User: What surface does this nanobody cover on its target, a Mor transcription activator domain-containing protein from Gammaproteobacteria?

Target: MTLVEEIAQEAGLEVMMLVCQIWGGQTLYIPDNPKPDHPIAQDIGYENLLHLVALYGGQTIHPPSLERPHLAQRAKARFLKQTGLSERRIAWVLGVSVNRIKYMLNGNKANAQWHERQEMEQELGA

Starting nanobody: QVQLQESGGGLVQAGGSLRLSCAASGNIFSTYMMGWYRQAPGKEREFVAAISRRGRAVYADSVKGRFTISRDNAKNTVYLQMNSLKPEDTAVYYCASASGTYWGQGTQVTVSS

Predicted complex (target, then binder):
Amino acid sequence: MTLVEEIAQEAGLEVMMLVCQIWGGQTLYIPDNPKPDHPIAQDIGYENLLHLVALYGGQTIHPPSLERPHLAQRAKARFLKQTGLSERRIAWVLGVSVNRIKYMLNGNKANAQWHERQEMEQELGA
Amino acid sequence: QVQLQESGGGLVQAGGSLRLSCAASGNIFSTYMMGWYRQAPGKEREFVAAISRRGRAVYADSVKGRFTISRDNAKNTVYLQMNSLKPEDTAVYYCASASGTYWGQGTQVTVSS
Repeated sequence: MTLVEEIAQEAGLEVMMLVCQIWGGQTLYIPDNPKPDHPIAQDIGYENLLHLVALYGGQTIHPPSLERPHLAQRAKARFLKQTGLSERRIAWVLGVSVNRIKYMLNGNKANAQWHERQEMEQELGA
Repeated sequence: QVQLQESGGGLVQAGGSLRLSCAASGNIFSTYMMGWYRQAPGKEREFVAAISRRGRAVYADSVKGRFTISRDNAKNTVYLQMNSLKPEDTAVYYCASASGTYWGQGTQVTVSS
């Protein structure tokens, strides 16, 4: 089982997408016993970090870059918002302005989220 | 439909213990990290503990050292052993997949002072 498949199965599609978006193509050390103020927790939320600790605590992981770079920025912003990140943090992760994130998040969420989730699930082989 | 079923809740004196059980369908149990969440009246649902398929457990700071999550792969069951219970542990406890996709109906735990 690949790293991507394991995170998506165990922790969920949204956590897997977040980890790959932020640290795709990079080395990431997962601490054994992080505090809530740990930098990874600041990026993805403490609960999500604890799920990674359960999988990989004390290990270094190498999240891949996702092969579907054309996934709309709006879809990525909405999934990241669902994980509990502030708009400012989402803007930092995606490399866009906070105003652009606010614009992206004000659209028709229900239909867009459903379609975006279906696309991400197909990309992961779900 | 896929089912998660909690049991083992009840009334207990402060300092006491309870063991919660969560029976899961085999495909949920074999696919997902399982966890426990709780919600007291008027409060947001909060994370309590999770356990990976490999058996590594993680805990919220408020319960660390007092609660133990475990899994029994033969029975497709996740447990939460709660020791040294305090009145602030009073809540409805939910079994869930850590992905947030599947949730049980909840079991009430009440800790009297």

Advisor: It covers a mostly helical patch: the target's acidic E6 and E10, a stretch from E47 to L55 with several nonpolar side chains, and loop residues including D32. Numbering is sequential along each chain, without an antibody scheme. Every structure and outcome here is a prediction, with no measurement behind it.

User: The first mutant changes Y to N at position 59 in the binder's CDR2, where tyrosine grazes target L50. What happens?

Advisor: The predicted effect is neutral, so the parent sequence stays. Asparagine also grazes L50, and binder D61 now rests against target P36. The ring appears to contribute little.

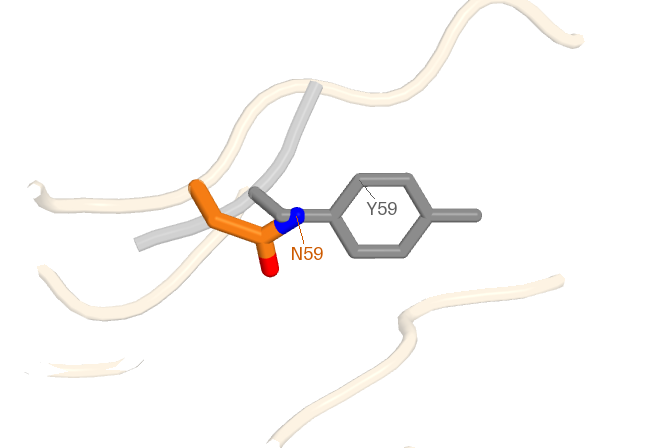
Y to N at position 59, with no target residue near enough to draw; close-ups show the old side chain gray, the new one orange and target residues blue. Each close-up shows one of several predicted models, with close polar atoms joined by dashes; the text goes by what most predictions agree on, which may be fewer bonds.

User: What about A to L at position 50 in CDR2? The alanine only brushes target H51.

Advisor: This is expected to reduce affinity. The mutant has no reliable pose, so its contacts are unknown, but leucine may need more room than the site offers.

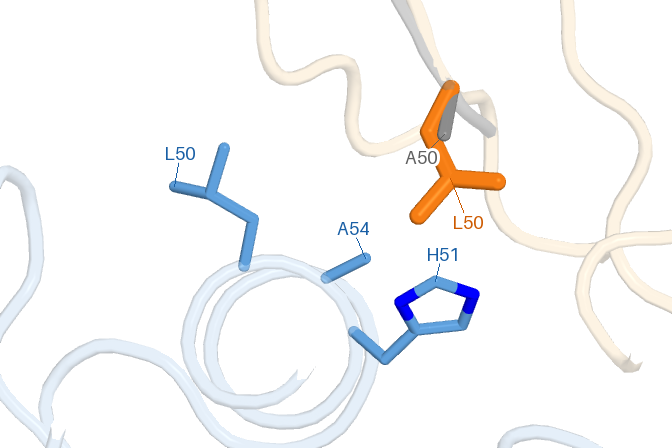
A to L at binder position 50, with target L50, H51 and A54.

User: In CDR1, M33 lies against target E10, H51, A54 and L55, and its backbone hydrogen-bonds to E10. How does M to E at position 33 fare?

Advisor: The predicted effect is negative, and the binder cannot be placed with confidence. A carboxylate is probably a poor substitute for a flexible, nonpolar chain beside A54 and L55.

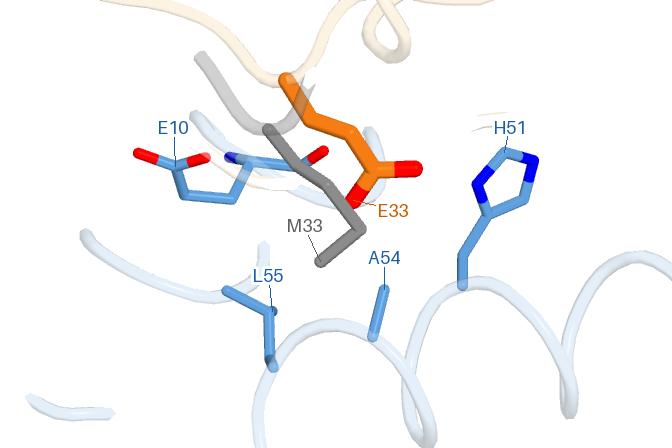
M to E at position 33, with target E10, H51, A54 and L55.

User: V58 in CDR2 nestles against target L50, V53 and A54. What does V to I at position 58 do?

Advisor: It is expected to reduce affinity sharply, and no dependable pose emerges. Isoleucine is just as nonpolar and only one carbon larger, which suggests a tight fit.

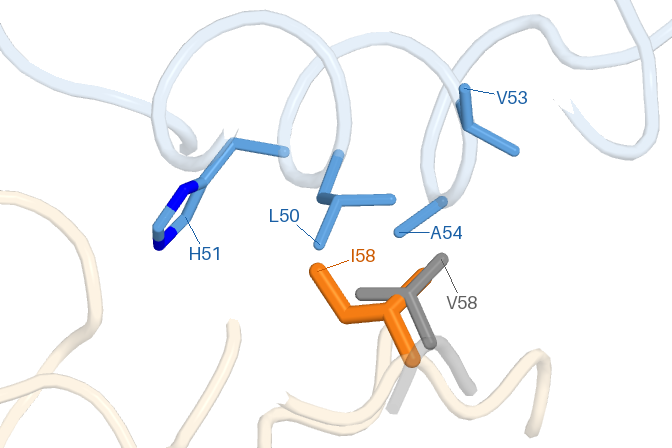
V to I at position 58, with target L50, H51, V53 and A54.

User: Next is S to Y at position 52 in CDR2. Serine touches target A54 and hydrogen-bonds to its backbone.

Advisor: The predicted effect is strongly negative, with the binding mode left uncertain. Tyrosine holds its hydroxyl beyond a bulky ring, so it probably cannot reproduce serine's close approach.

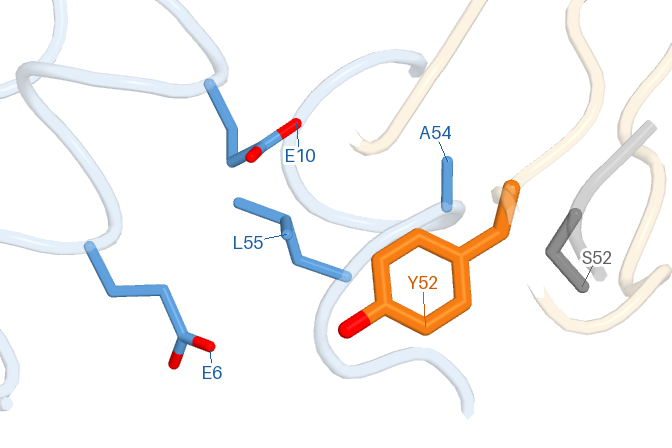
S to Y at position 52, with target E6, E10, A54 and L55.

User: And M to S at position 33, replacing the methionine that spans target E10, H51, A54 and L55?

Advisor: Expect a large reduction in affinity. There is no trustworthy pose, but a short, polar serine would likely leave that surface uncovered.

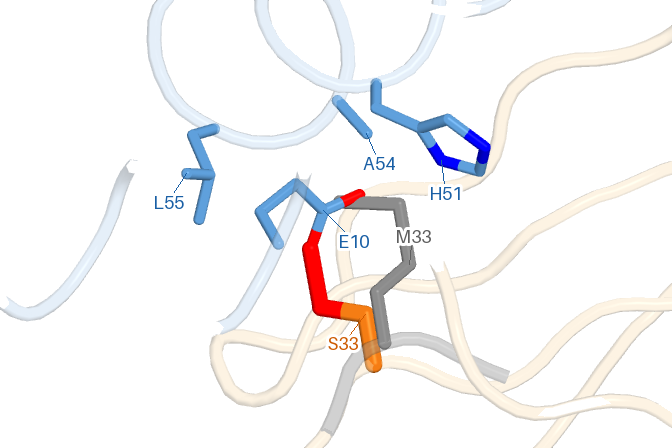
M to S at position 33, with target E10, H51, A54 and L55.

User: R56 in CDR2 forms a salt bridge with target D32, hydrogen-bonds to the backbone of V53 and G57, and leans on those two and A54. What about R to I at position 56?

Advisor: That mutation has a strongly negative predicted effect and gives no settled pose. Isoleucine lacks both the charge and the side-chain hydrogen-bond donors, a likely cause.

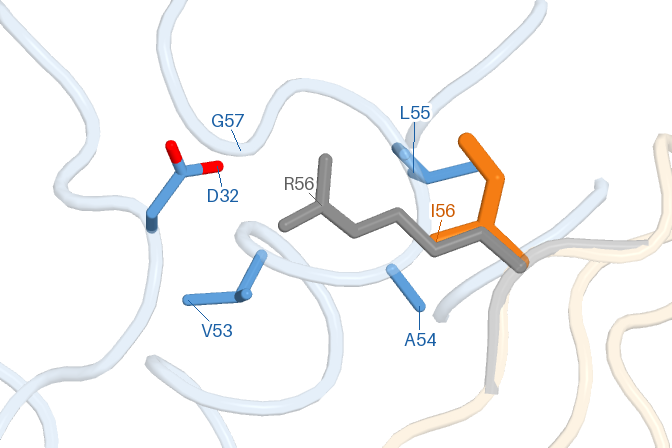
R to I at position 56, overlaid on the parent's pose, with target D32, V53, A54, L55 and G57.

User: How about V to Y at position 58, where valine meets target L50, V53 and A54?

Advisor: Affinity is expected to fall steeply, and the binder's placement is unresolved. Together with isoleucine, this suggests there is little space for anything larger than valine.

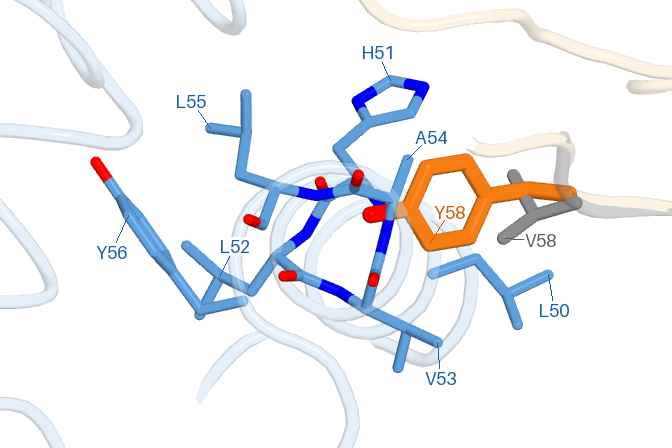
V to Y at position 58, overlaid on the parent's pose, with target L50 through Y56.

User: What does M to N at position 33 do to methionine's seat on target E10, H51, A54 and L55?

Advisor: The predicted effect is strongly negative, without a convincing pose. Asparagine is shorter and polar, so lost nonpolar packing is again plausible.

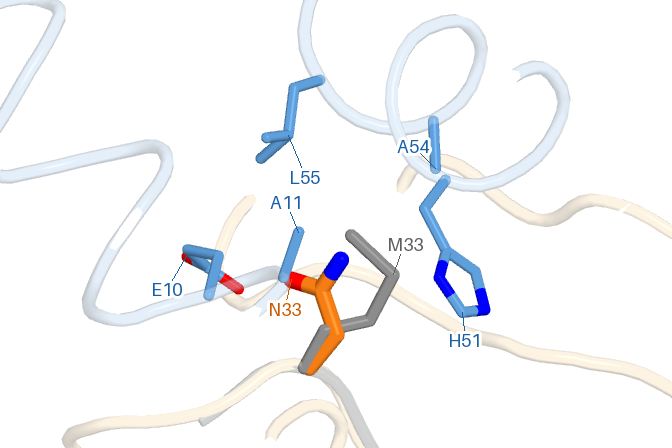
M to N at position 33, overlaid on the parent's pose, with target E10, A11, H51, A54 and L55.

User: R53 in CDR2 engages target E10 through packing, a salt bridge and a backbone hydrogen bond. What follows from R to P at position 53?

Advisor: It is expected to reduce affinity greatly, and no firm pose results. Proline removes the charge and the backbone NH while constraining the loop, and any of these could matter.

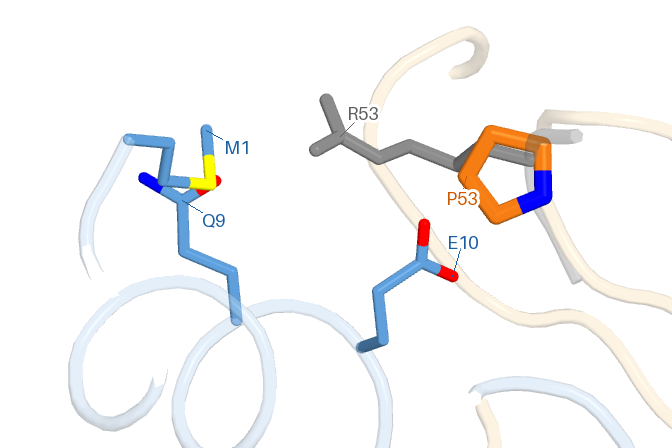
R to P at position 53, overlaid on the parent's pose, with target M1, Q9 and E10.

User: Consider Y to A at position 32 in CDR1. The tyrosine skims target Q9 and E10.

Advisor: This is expected to enhance affinity substantially, and the mutant becomes the parent sequence. Alanine skims the same residues, while binder R56 loses its packing on target V53, so the contacts do not explain the gain. Removing the ring might help the loop settle.

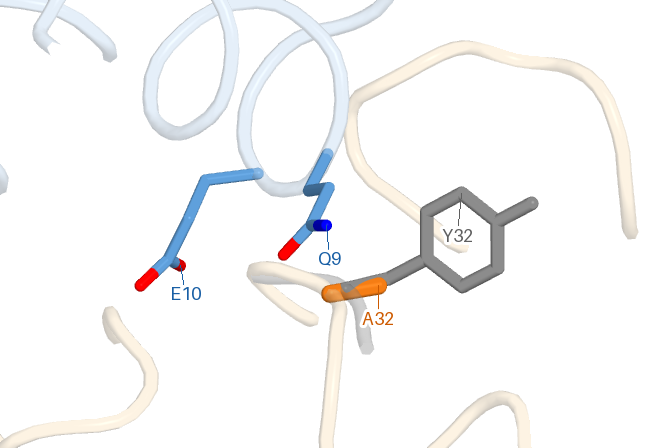
Y to A at position 32, with target Q9 and E10.

User: In this parent sequence, T31 in CDR1 lightly touches target Q9 and E10. What about T to L at position 31?

Advisor: The predicted effect is strongly negative. Leucine makes no lasting target contact, and although binder A32 now packs against E10, binder S52 loses its hydrogen bond to target A54. A change in CDR1 may thus shift how CDR2 sits.

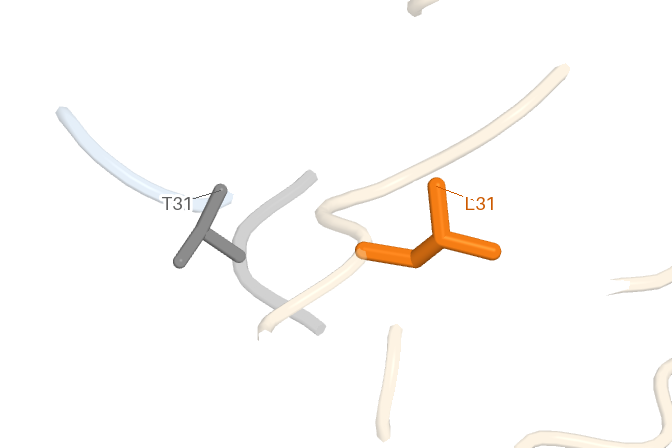
T to L at position 31, with the old binder overlaid on the new pose and no target residue near enough to draw.

User: With binder A32 in place, M33 still contacts target E10, H51, A54 and L55. How does M to N at position 33 fare now?

Advisor: It is again expected to reduce affinity sharply, with no reliable pose. The neighboring alanine apparently cannot compensate for losing methionine.

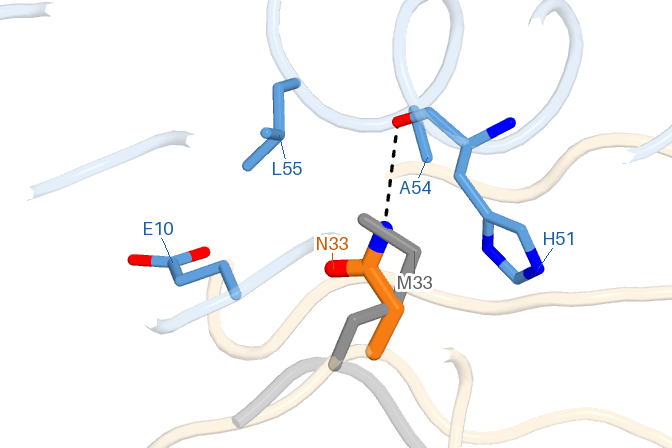
M to N at position 33 in the A32 background, with target E10, H51, A54 and L55.

User: G100 in CDR3 has no consistent contact with the target. What does G to R at position 100 do?

Advisor: The predicted effect is positive, and this mutant is carried forward as the parent sequence. Arginine forms a salt bridge with target E47, and binder R53 gains a hydrogen bond to target Q9. The long, positive side chain likely helps by reaching an acid that glycine could not.

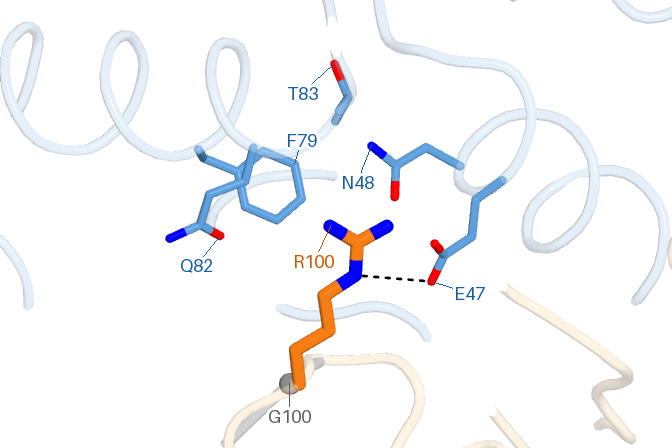
G to R at position 100, with target E47, N48, F79, Q82 and T83.

User: What about R to D at position 56? Here arginine pairs with target D32 and contacts V53, A54 and G57.

Advisor: Affinity is expected to drop considerably. Aspartate only grazes A54, and binder S52 loses its packing and hydrogen bond there too. As with isoleucine, arginine's reach and donors are gone, and the negative charge may also repel D32.

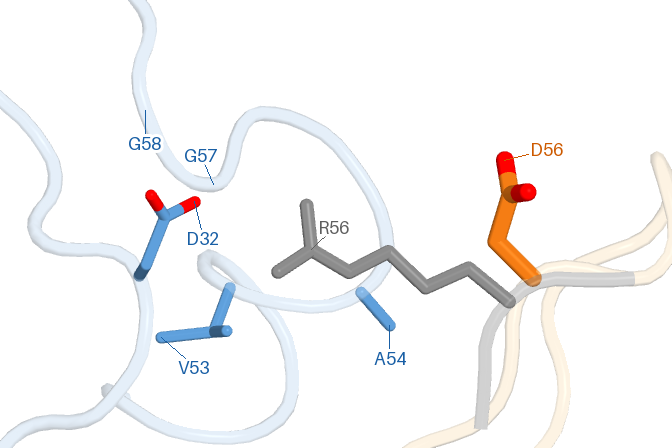
R to D at position 56, with target D32, V53, A54, G57 and G58.

User: And M to Q at position 33? Methionine covers target E10, H51, A54 and L55, with a backbone hydrogen bond to E10.

Advisor: The predicted effect is strongly negative. Glutamine keeps the backbone bond, packs against E10 and H51, and adds hydrogen bonds to H51, but loses A54 and L55. Binder R53 trades its bond to target Q9 for a salt bridge with E10. New polar contacts seem unable to replace the nonpolar packing.

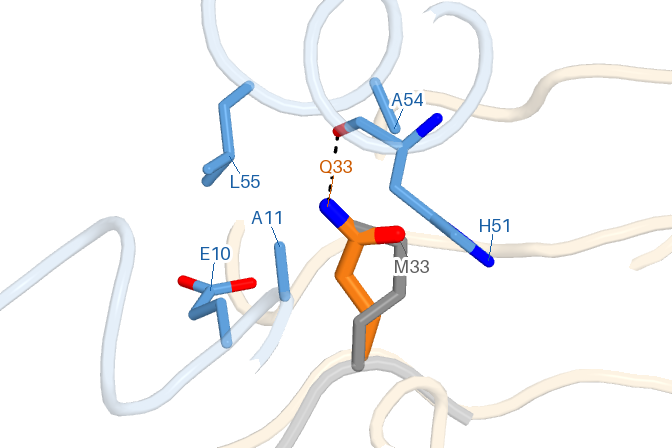
M to Q at position 33, with target E10, A11, H51, A54 and L55.

User: Which design comes out best overall?

Advisor: The one combining Y to A at position 32 with G to R at position 100. Its modelled interface is confident, and its predicted affinity is far better than the starting nanobody's.

Final nanobody: QVQLQESGGGLVQAGGSLRLSCAASGNIFSTAMMGWYRQAPGKEREFVAAISRRGRAVYADSVKGRFTISRDNAKNTVYLQMNSLKPEDTAVYYCASASRTYWGQGTQVTVSS

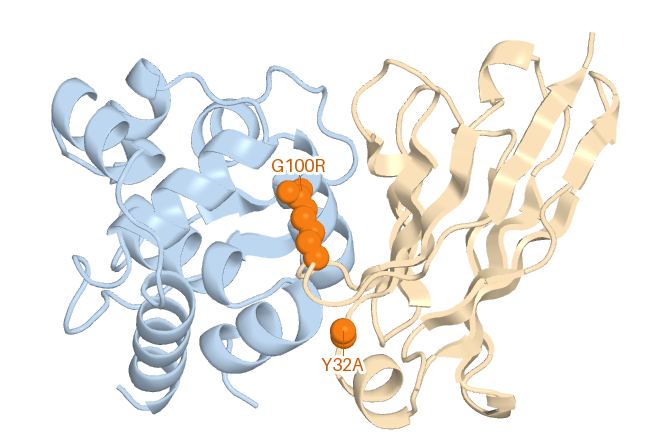
The final complex, with the target pale blue, the binder pale orange and the side chains that differ from the start as orange spheres.

User: So what does this target want from a binder?

Advisor: The predictions favor a closely fitted center bordered by arginines. At the center, binder M33 supplies a long, nonpolar chain against target H51, A54 and L55, V58 fits compactly against L50, V53 and A54, and the small S52 bonds to A54's backbone. Around it, binder R53 meets target Q9 and E10, R56 meets D32 and nearby backbone, and R100 meets E47.

Other modelled contacts are untested by mutation: binder R54 with target E6 and L55, framework Y37 and F47 with target E47, A98 with target H51, and T101 with target R117.

The predictions also favor alanine over tyrosine at binder position 32, while position 59 tolerates asparagine. They argue against polar replacements at 33, added bulk at 50, 52 and 58, leucine at 31, proline at 53, and giving up the arginine at 56.